Researcher: The target is a MmcQ/YjbR family DNA-binding protein from Prevotella.

Target sequence: MNIEDFRNHCLSLKEVSEEMHFDKSKNDYDHNILVFSIGNKWFCLVNIEVFYCCILKSSPDVSADLQAEYDAVRPAYHMNHRHWISVFFNQDMPDSHIIEHVDEAYHRVLSSLPKYECHKLV

Starting nanobody: QLQLVESGGGLVQAGGSLRLSCTASGSTYIMGWFRQGPGKEREFVAYILWDDGNSYYADSVKGRFTISRDNAKNTLYLQMNSLKSEDTAVYYCAAAQPERVLAVVWGKGTRVTVSS

Predicted complex (target, then binder):
């Protein structure tokens, strides 16, 4: 799976927007981070230049289970939450499972939207 | 700010070997090698997760190249064996720190030329 395949999958999800994450800090690596969101809430982040891993919205129990099962799954330390994971590409998690967890992250954020937002999207 | 310095590039005959080094100025979470041949796009070579040494290789180099690390020296290595002319490229080190796993810092590159 390459970055274009990954991006196209995220954009195939209903009402997903993408934006480049711009930090006011003066460092080169911040301008290569692509963020996928629904209802202005992030569910997936990826660096488009390097494509080492993605950062996915999760939950404490799912995060713990995945980290126990896959070496590819690590804490997303910079998010400072138990609700985000790092998933490394080309390790022990198959691409199909990574995509399943992209969809899980999307639905987790979708379910967190106000009811009038969820009704609009259904 | 994280700084990466590559070394070990040079001219080598086909079938020969080289070892590339990349020294980081601070702690890292993931490090890897990319390369860019003449007139080509930059391509992935190998990466390593710093804490446990788990690694992955591009198919074109698997079995010939070995990525490794020395924690004491904050240094990444790429041992390149059985070199072919298609391995000719500028080799770049790339790294991310734990607090910014998506924000990758690049080295300036080291040139490898494989002659027949």
């Amino acid at each position: 799976m390459n970055i274009e395949d990954f991006r196209n999958h995220c954009l195939s999800l209903k009402e997903v927007s993408e934006e480049m994450h711009f930090d006011k800090s003066k460092n080169d690596y911040d301008h290569n981070i692509l963020v996928f969101s629904i209802g202005n809430k992030w569910f997936c982040l990826v660096n488009i230049e390097v494509f080492y891993c993605c950062i996915l919205k999760s939950s404490p129990d799912v995060s713990a289970d995945l980290q126990a099962e896959y070496d590819a799954v690590r804490p997303a330390y910079h998010m400072n939450h138990r609700h985000w994971i790092s998933v490394f590409f080309n390790q022990d998690m198959p691409d199909s499972h990574i995509i399943e967890h992209v969809d899980e992250a999307y639905h987790r954020v979708l379910s967190s939207l106000p009811k009038y937002e969820c009704h609009k999207l259904v | 700010q994280l700084q990466l310095v590559e070394s070990g590039g040079g001219l080598v005959q086909a079938g020969g070997s080289l070892r590339l080094s990349c020294t980081a100025s601070g702690s890292t979470y993931i490090m890897g090698w990319f390369r860019q041949g003449p007139g080509k796009e930059r391509e992935f070579v190998a990466y390593i997760l710093w804490d446990d040494g788990n690694s992955y290789y591009a198919d074109s180099v698997k079995g010939r190249f070995t990525i490794s690390r020395d924690n004491a020296k904050n240094t990444l290595y790429l041992q390149m064996n059985s070199l072919k002319s298609e391995d000719t490229a500028v080799y770049y080190c790339a790294a991310a720190q734990p607090e910014r796993v998506l924000a990758v810092v690049w080295g300036k590159g080291t040139r490898v030329t494989v002659s027949s």

Modeller: Every structure and every effect on binding described here is computed rather than measured.

Researcher: With each chain numbered sequentially, what does the binder substitution Arg100→Asn do?

Modeller: The ranking is about the same. Arginine lies against target Tyr29, whereas asparagine meets target His78, perhaps an even trade. The starting design remains the template, the best so far, on which the next step builds.

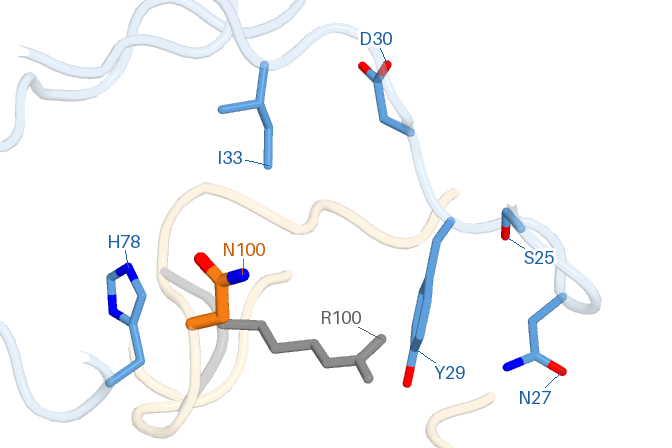
Arg100→Asn, with the old side chain gray, the new one orange, and target residues including Tyr29, Asp30 and His78 blue. In every panel, a dashed line is a polar contact in that particular model; the text goes by what most predictions agree on, which may be fewer bonds.

Researcher: What about Tyr56→Glu?

Modeller: It ranks lower, so tyrosine stays. The ring rests on target Asn90, and with glutamate the binder cannot be placed reliably. A flexible acid may be a poor replacement for that flat surface.

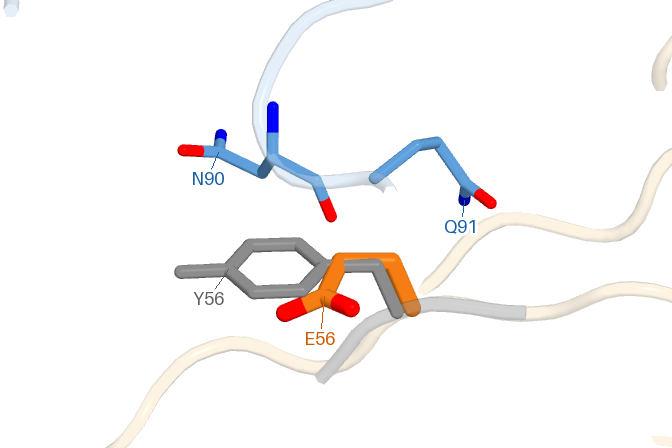
Tyr56→Glu beside target Asn90 and Gln91.

Researcher: And Asn54→Ser?

Modeller: The calculation disfavors it, and it is dropped. Asparagine only grazes target Asp71, Arg74 and Gln91, and the serine variant's position is uncertain, so the contacts don't explain the loss.

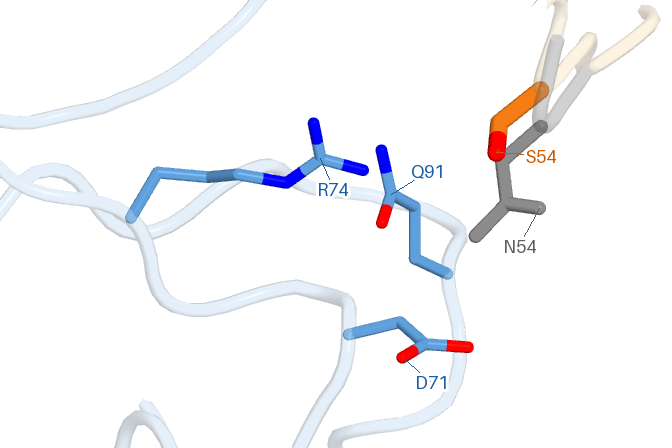
Asn54→Ser near target Asp71, Arg74 and Gln91.

Researcher: How does Ile30→Val fare?

Modeller: The modelled interaction gets stronger, and this becomes the template. Valine touches target Tyr52 and Phe88 just as isoleucine does, with one carbon fewer. Contacts shift elsewhere: binder Leu49 reaches target Gln91, for example, while binder Trp106 leaves target Glu49. The smaller side chain may let the binder settle better against the two rings.

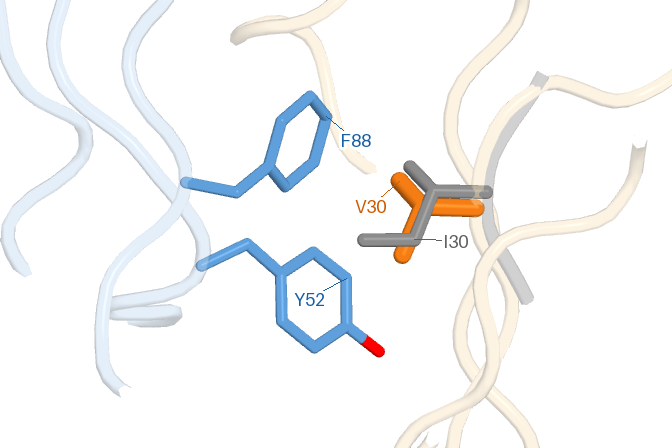
Ile30→Val with target Tyr52 and Phe88.

Researcher: What happens with Asp51→Leu/Ser55→Val?

Modeller: The pair ranks lower and is not kept. In the template, Asp51 forms a salt bridge with target Arg74, while leucine finds no lasting partner. Position 55 only brushes target Gln91 either way, and binder Asn54 gains a hydrogen bond to that glutamine. The lost charge pair is a plausible cause, but neither substitution is tested alone.

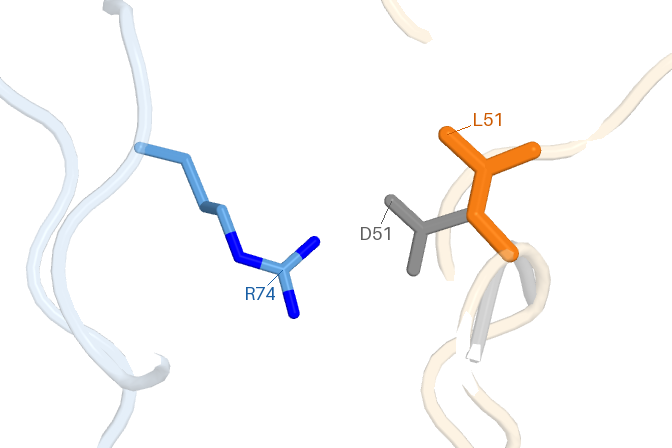
Asp51→Leu beside target Arg74.

Researcher: What does Val104→Leu give?

Modeller: A design expected to be a much weaker binder, so valine stays. Leucine keeps valine's contact with target Val50 and also reaches target Tyr52. That tyrosine loses its contact with binder Phe34 and its hydrogen bond to the binder's Gly32 backbone, bonding to the Val101 backbone instead. The extra bulk seems to disturb how the ring is held.

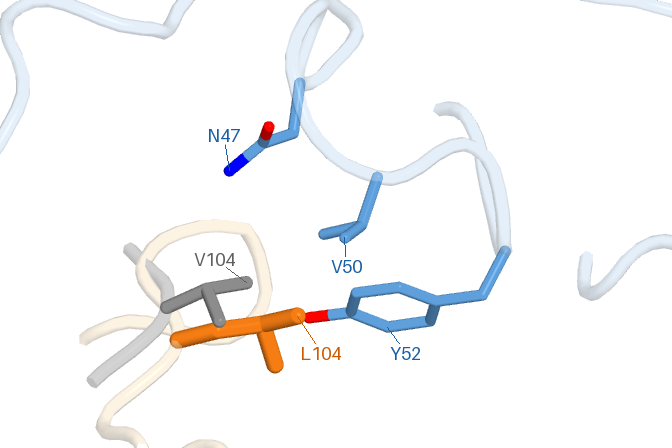
Val104→Leu among target Asn47, Val50 and Tyr52.

Researcher: And Gln97→Thr?

Modeller: The ranking hardly moves, and the template stands. Neither side chain touches the target consistently, which probably explains the indifference.

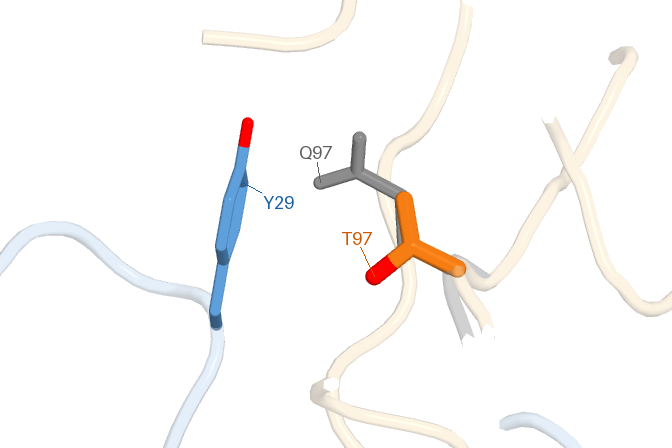
Gln97→Thr, shown with target Tyr29.

Researcher: How about Tyr47→Met?

Modeller: It is strongly disfavored by the calculation and set aside. Tyr47 lies against target Tyr52 and Gln91, and hydrogen-bonds to both Gln91 and the target's Phe89 backbone. The variant has no dependable placement. Methionine lacks both ring and hydroxyl, so it probably cannot supply that mix of packing and polar bonds.

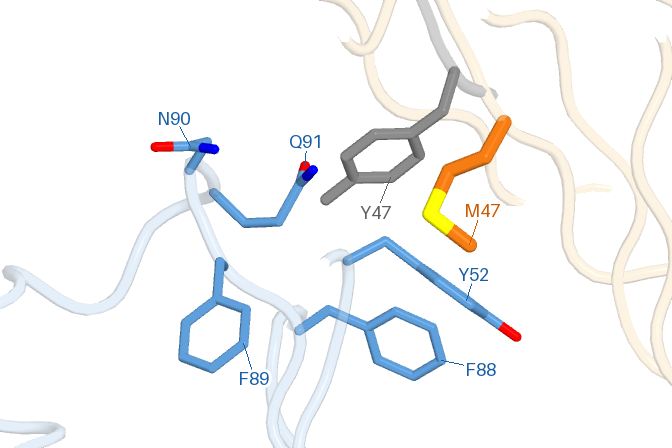
Tyr47→Met with target Tyr52, Phe89 and Gln91.

Researcher: What comes of Asp51→Glu/Tyr56→Arg?

Modeller: This step ranks far lower, and neither substitution is kept. The original residues provide a salt bridge to target Arg74 and a contact with target Asn90, but the variant's arrangement is too uncertain to read. Glutamate keeps the charge at greater length, and arginine replaces a ring with a charged chain. Either or both could be responsible.

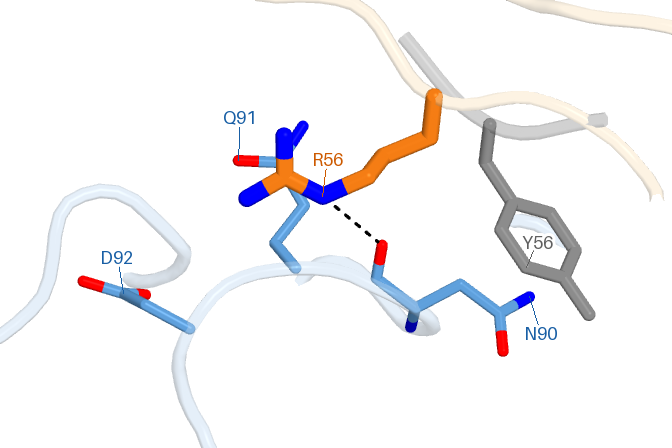
Tyr56→Arg near target Asn90, Gln91 and Asp92.

Researcher: What about Val101→Lys?

Modeller: The modelled interaction gets much weaker, so valine remains. It sits on target Cys53, Ile55 and Phe88, a nonpolar patch on the strands. No convincing complex emerges with lysine, presumably because a long, charged side chain is costly to bury there.

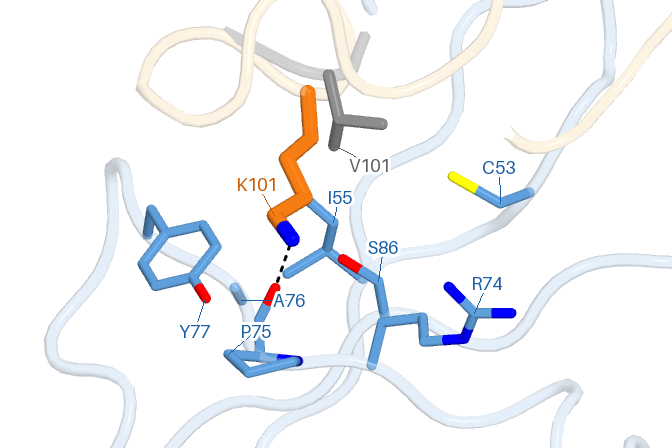
Val101→Lys with target Cys53, Ile55, Arg74 and Tyr77.

Researcher: And Tyr29→Lys on the binder?

Modeller: It ranks far higher and becomes the template. Tyrosine touches target Arg74, Tyr77 and Phe88, whereas lysine keeps only Tyr77, and binder Pro98 loses its contact with that same residue. These losses don't explain the gain. Removing a bulky ring might relieve crowding, but that is conjecture.

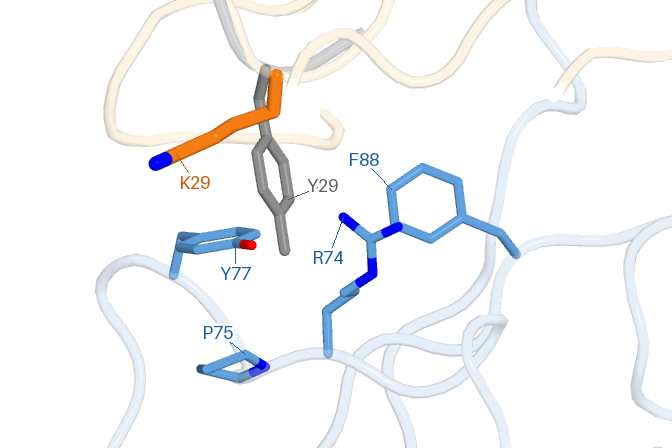
Binder Tyr29→Lys beside target Arg74, Tyr77 and Phe88.

Researcher: How does Tyr56→Leu compare?

Modeller: Predicted binding is much weaker, and the template is unchanged. Leucine still touches target Asn90, but binder Tyr47 no longer packs against target Gln91. Target Tyr52 also trades binder Gly32 and Phe34 for Val101 and Val104, much as with Val104→Leu. Simply touching Asn90 is apparently not enough.

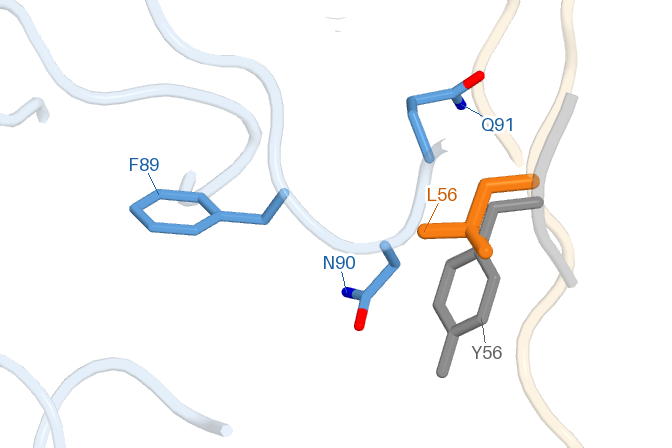
Tyr56→Leu with target Phe89, Asn90 and Gln91.

Researcher: What does Val30→Tyr do?

Modeller: The calculation heavily disfavors it, so Val30 stays. Valine fits against target Tyr52 and Phe88, while the tyrosine variant finds no clear docking position. Since valine also outranks isoleucine, space here is probably tight.

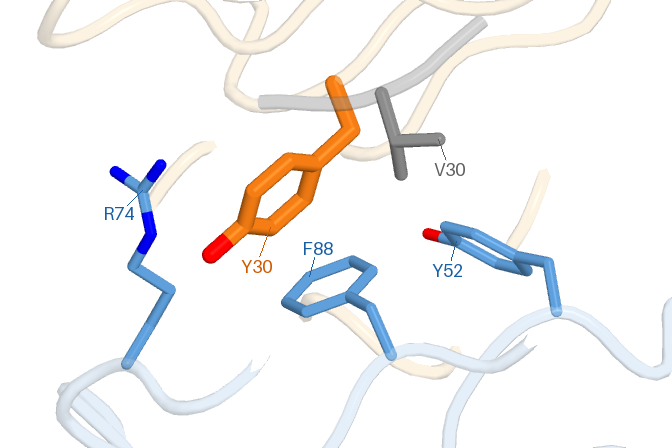
Val30→Tyr among target Tyr52, Arg74 and Phe88.

Researcher: And Tyr56→Gln?

Modeller: It ranks far lower and is discarded. The binder's placement becomes doubtful, so whether the contact with target Asn90 survives is unknown. With acidic, aliphatic and neutral polar replacements all losing, this target loop seems to prefer tyrosine's broad ring.

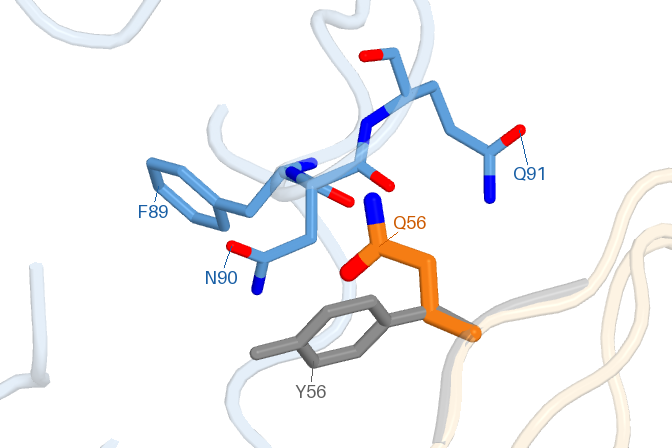
Tyr56→Gln, overlaid on the earlier design's pose, with target Phe89, Asn90 and Gln91.

Researcher: What is the effect of Leu49→Phe?

Modeller: The variant is expected to be a far weaker binder, and leucine is retained. Phenylalanine keeps the contacts with target Phe88 and Gln91 and adds Arg74. However, binder Gly32 loses its backbone hydrogen bond to target Tyr52, and binder Tyr56 moves from target Asn90 to Gln91. The larger residue may gain contacts at the expense of the overall fit.

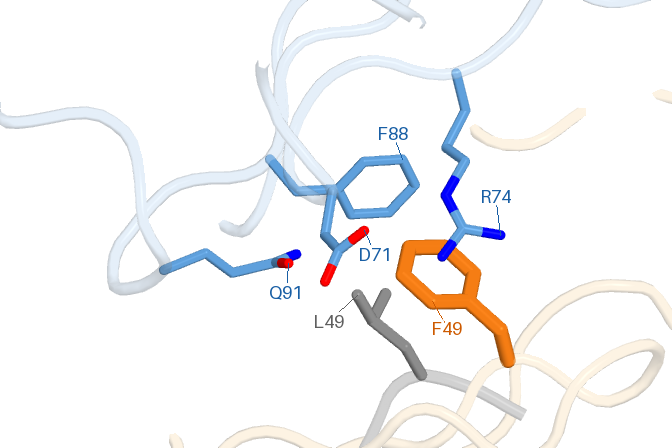
Leu49→Phe with target Arg74, Phe88 and Gln91.

Researcher: How does Arg100→Asn/Leu102→Val fare?

Modeller: The pair is favored by the calculation and becomes the template. Going into this step, Arg100 has a salt bridge to target Asp30 and rests on His78, whereas asparagine only skims target Ile33, Ile55 and His78. Val102 preserves leucine's contacts with target Ile33, Leu45, Val46, Cys53 and Ile55, and its backbone hydrogen bond to Asn47. Binder Arg42 gains a salt bridge to target Glu49, and binder Glu99 bonds backbone to backbone with target His78. Arg100→Asn alone is neutral on the starting design, but that is a different template, so the credit stays with the pair.

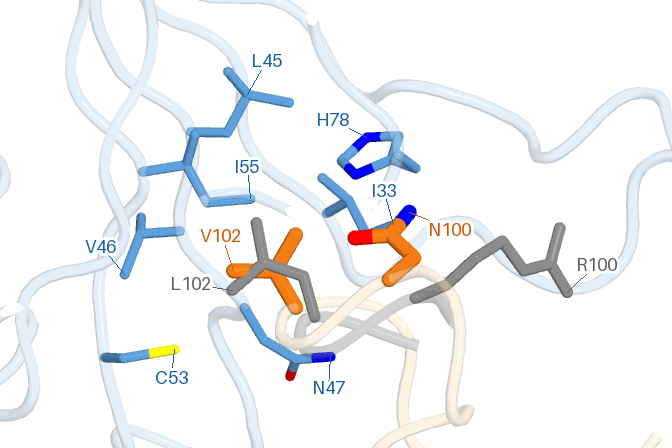
Arg100→Asn/Leu102→Val with target Ile33, Leu45, Asn47, Ile55 and His78.

Researcher: Which design is best overall?

Modeller: The one carrying Tyr29→Lys/Ile30→Val/Arg100→Asn/Leu102→Val. It ranks far above the start, and its interface is predicted with confidence.

Final sequence: QLQLVESGGGLVQAGGSLRLSCTASGSTKVMGWFRQGPGKEREFVAYILWDDGNSYYADSVKGRFTISRDNAKNTLYLQMNSLKSEDTAVYYCAAAQPENVVAVVWGKGTRVTVSS

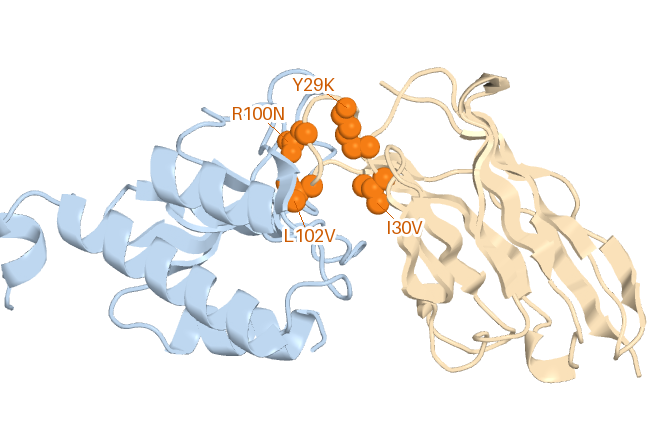
The final complex, with the target pale blue, the binder pale orange and the side chains that differ from the start as orange spheres.

Researcher: What does this target want from a binder?

Modeller: The predictions favor compact nonpolar side chains on its hydrophobic surface: binder Val30 on target Tyr52 and Phe88, Leu49 on target Phe88, Val101 and Val102 around target Cys53 and Ile55, and Val104 on target Val50. They favor tyrosines at binder positions 47 and 56, along the target loop from Phe89 to Gln91, and lysine over tyrosine at binder position 29. Binder Asp51 and Asp52, near target Arg74, look worth keeping, though neither is tested alone. Binder positions 97 and 100 tolerate the polar replacements tried.

They disfavor replacing the tyrosine at 47 or 56, serine at 54, lysine at 101, and extra bulk at 30, 49 or 104. Added contacts do not guarantee a higher rank. Several variants that gain some while losing the hydrogen bond between binder Gly32 and target Tyr52 rank far lower, so the predictions favor side chains sized to leave that arrangement intact.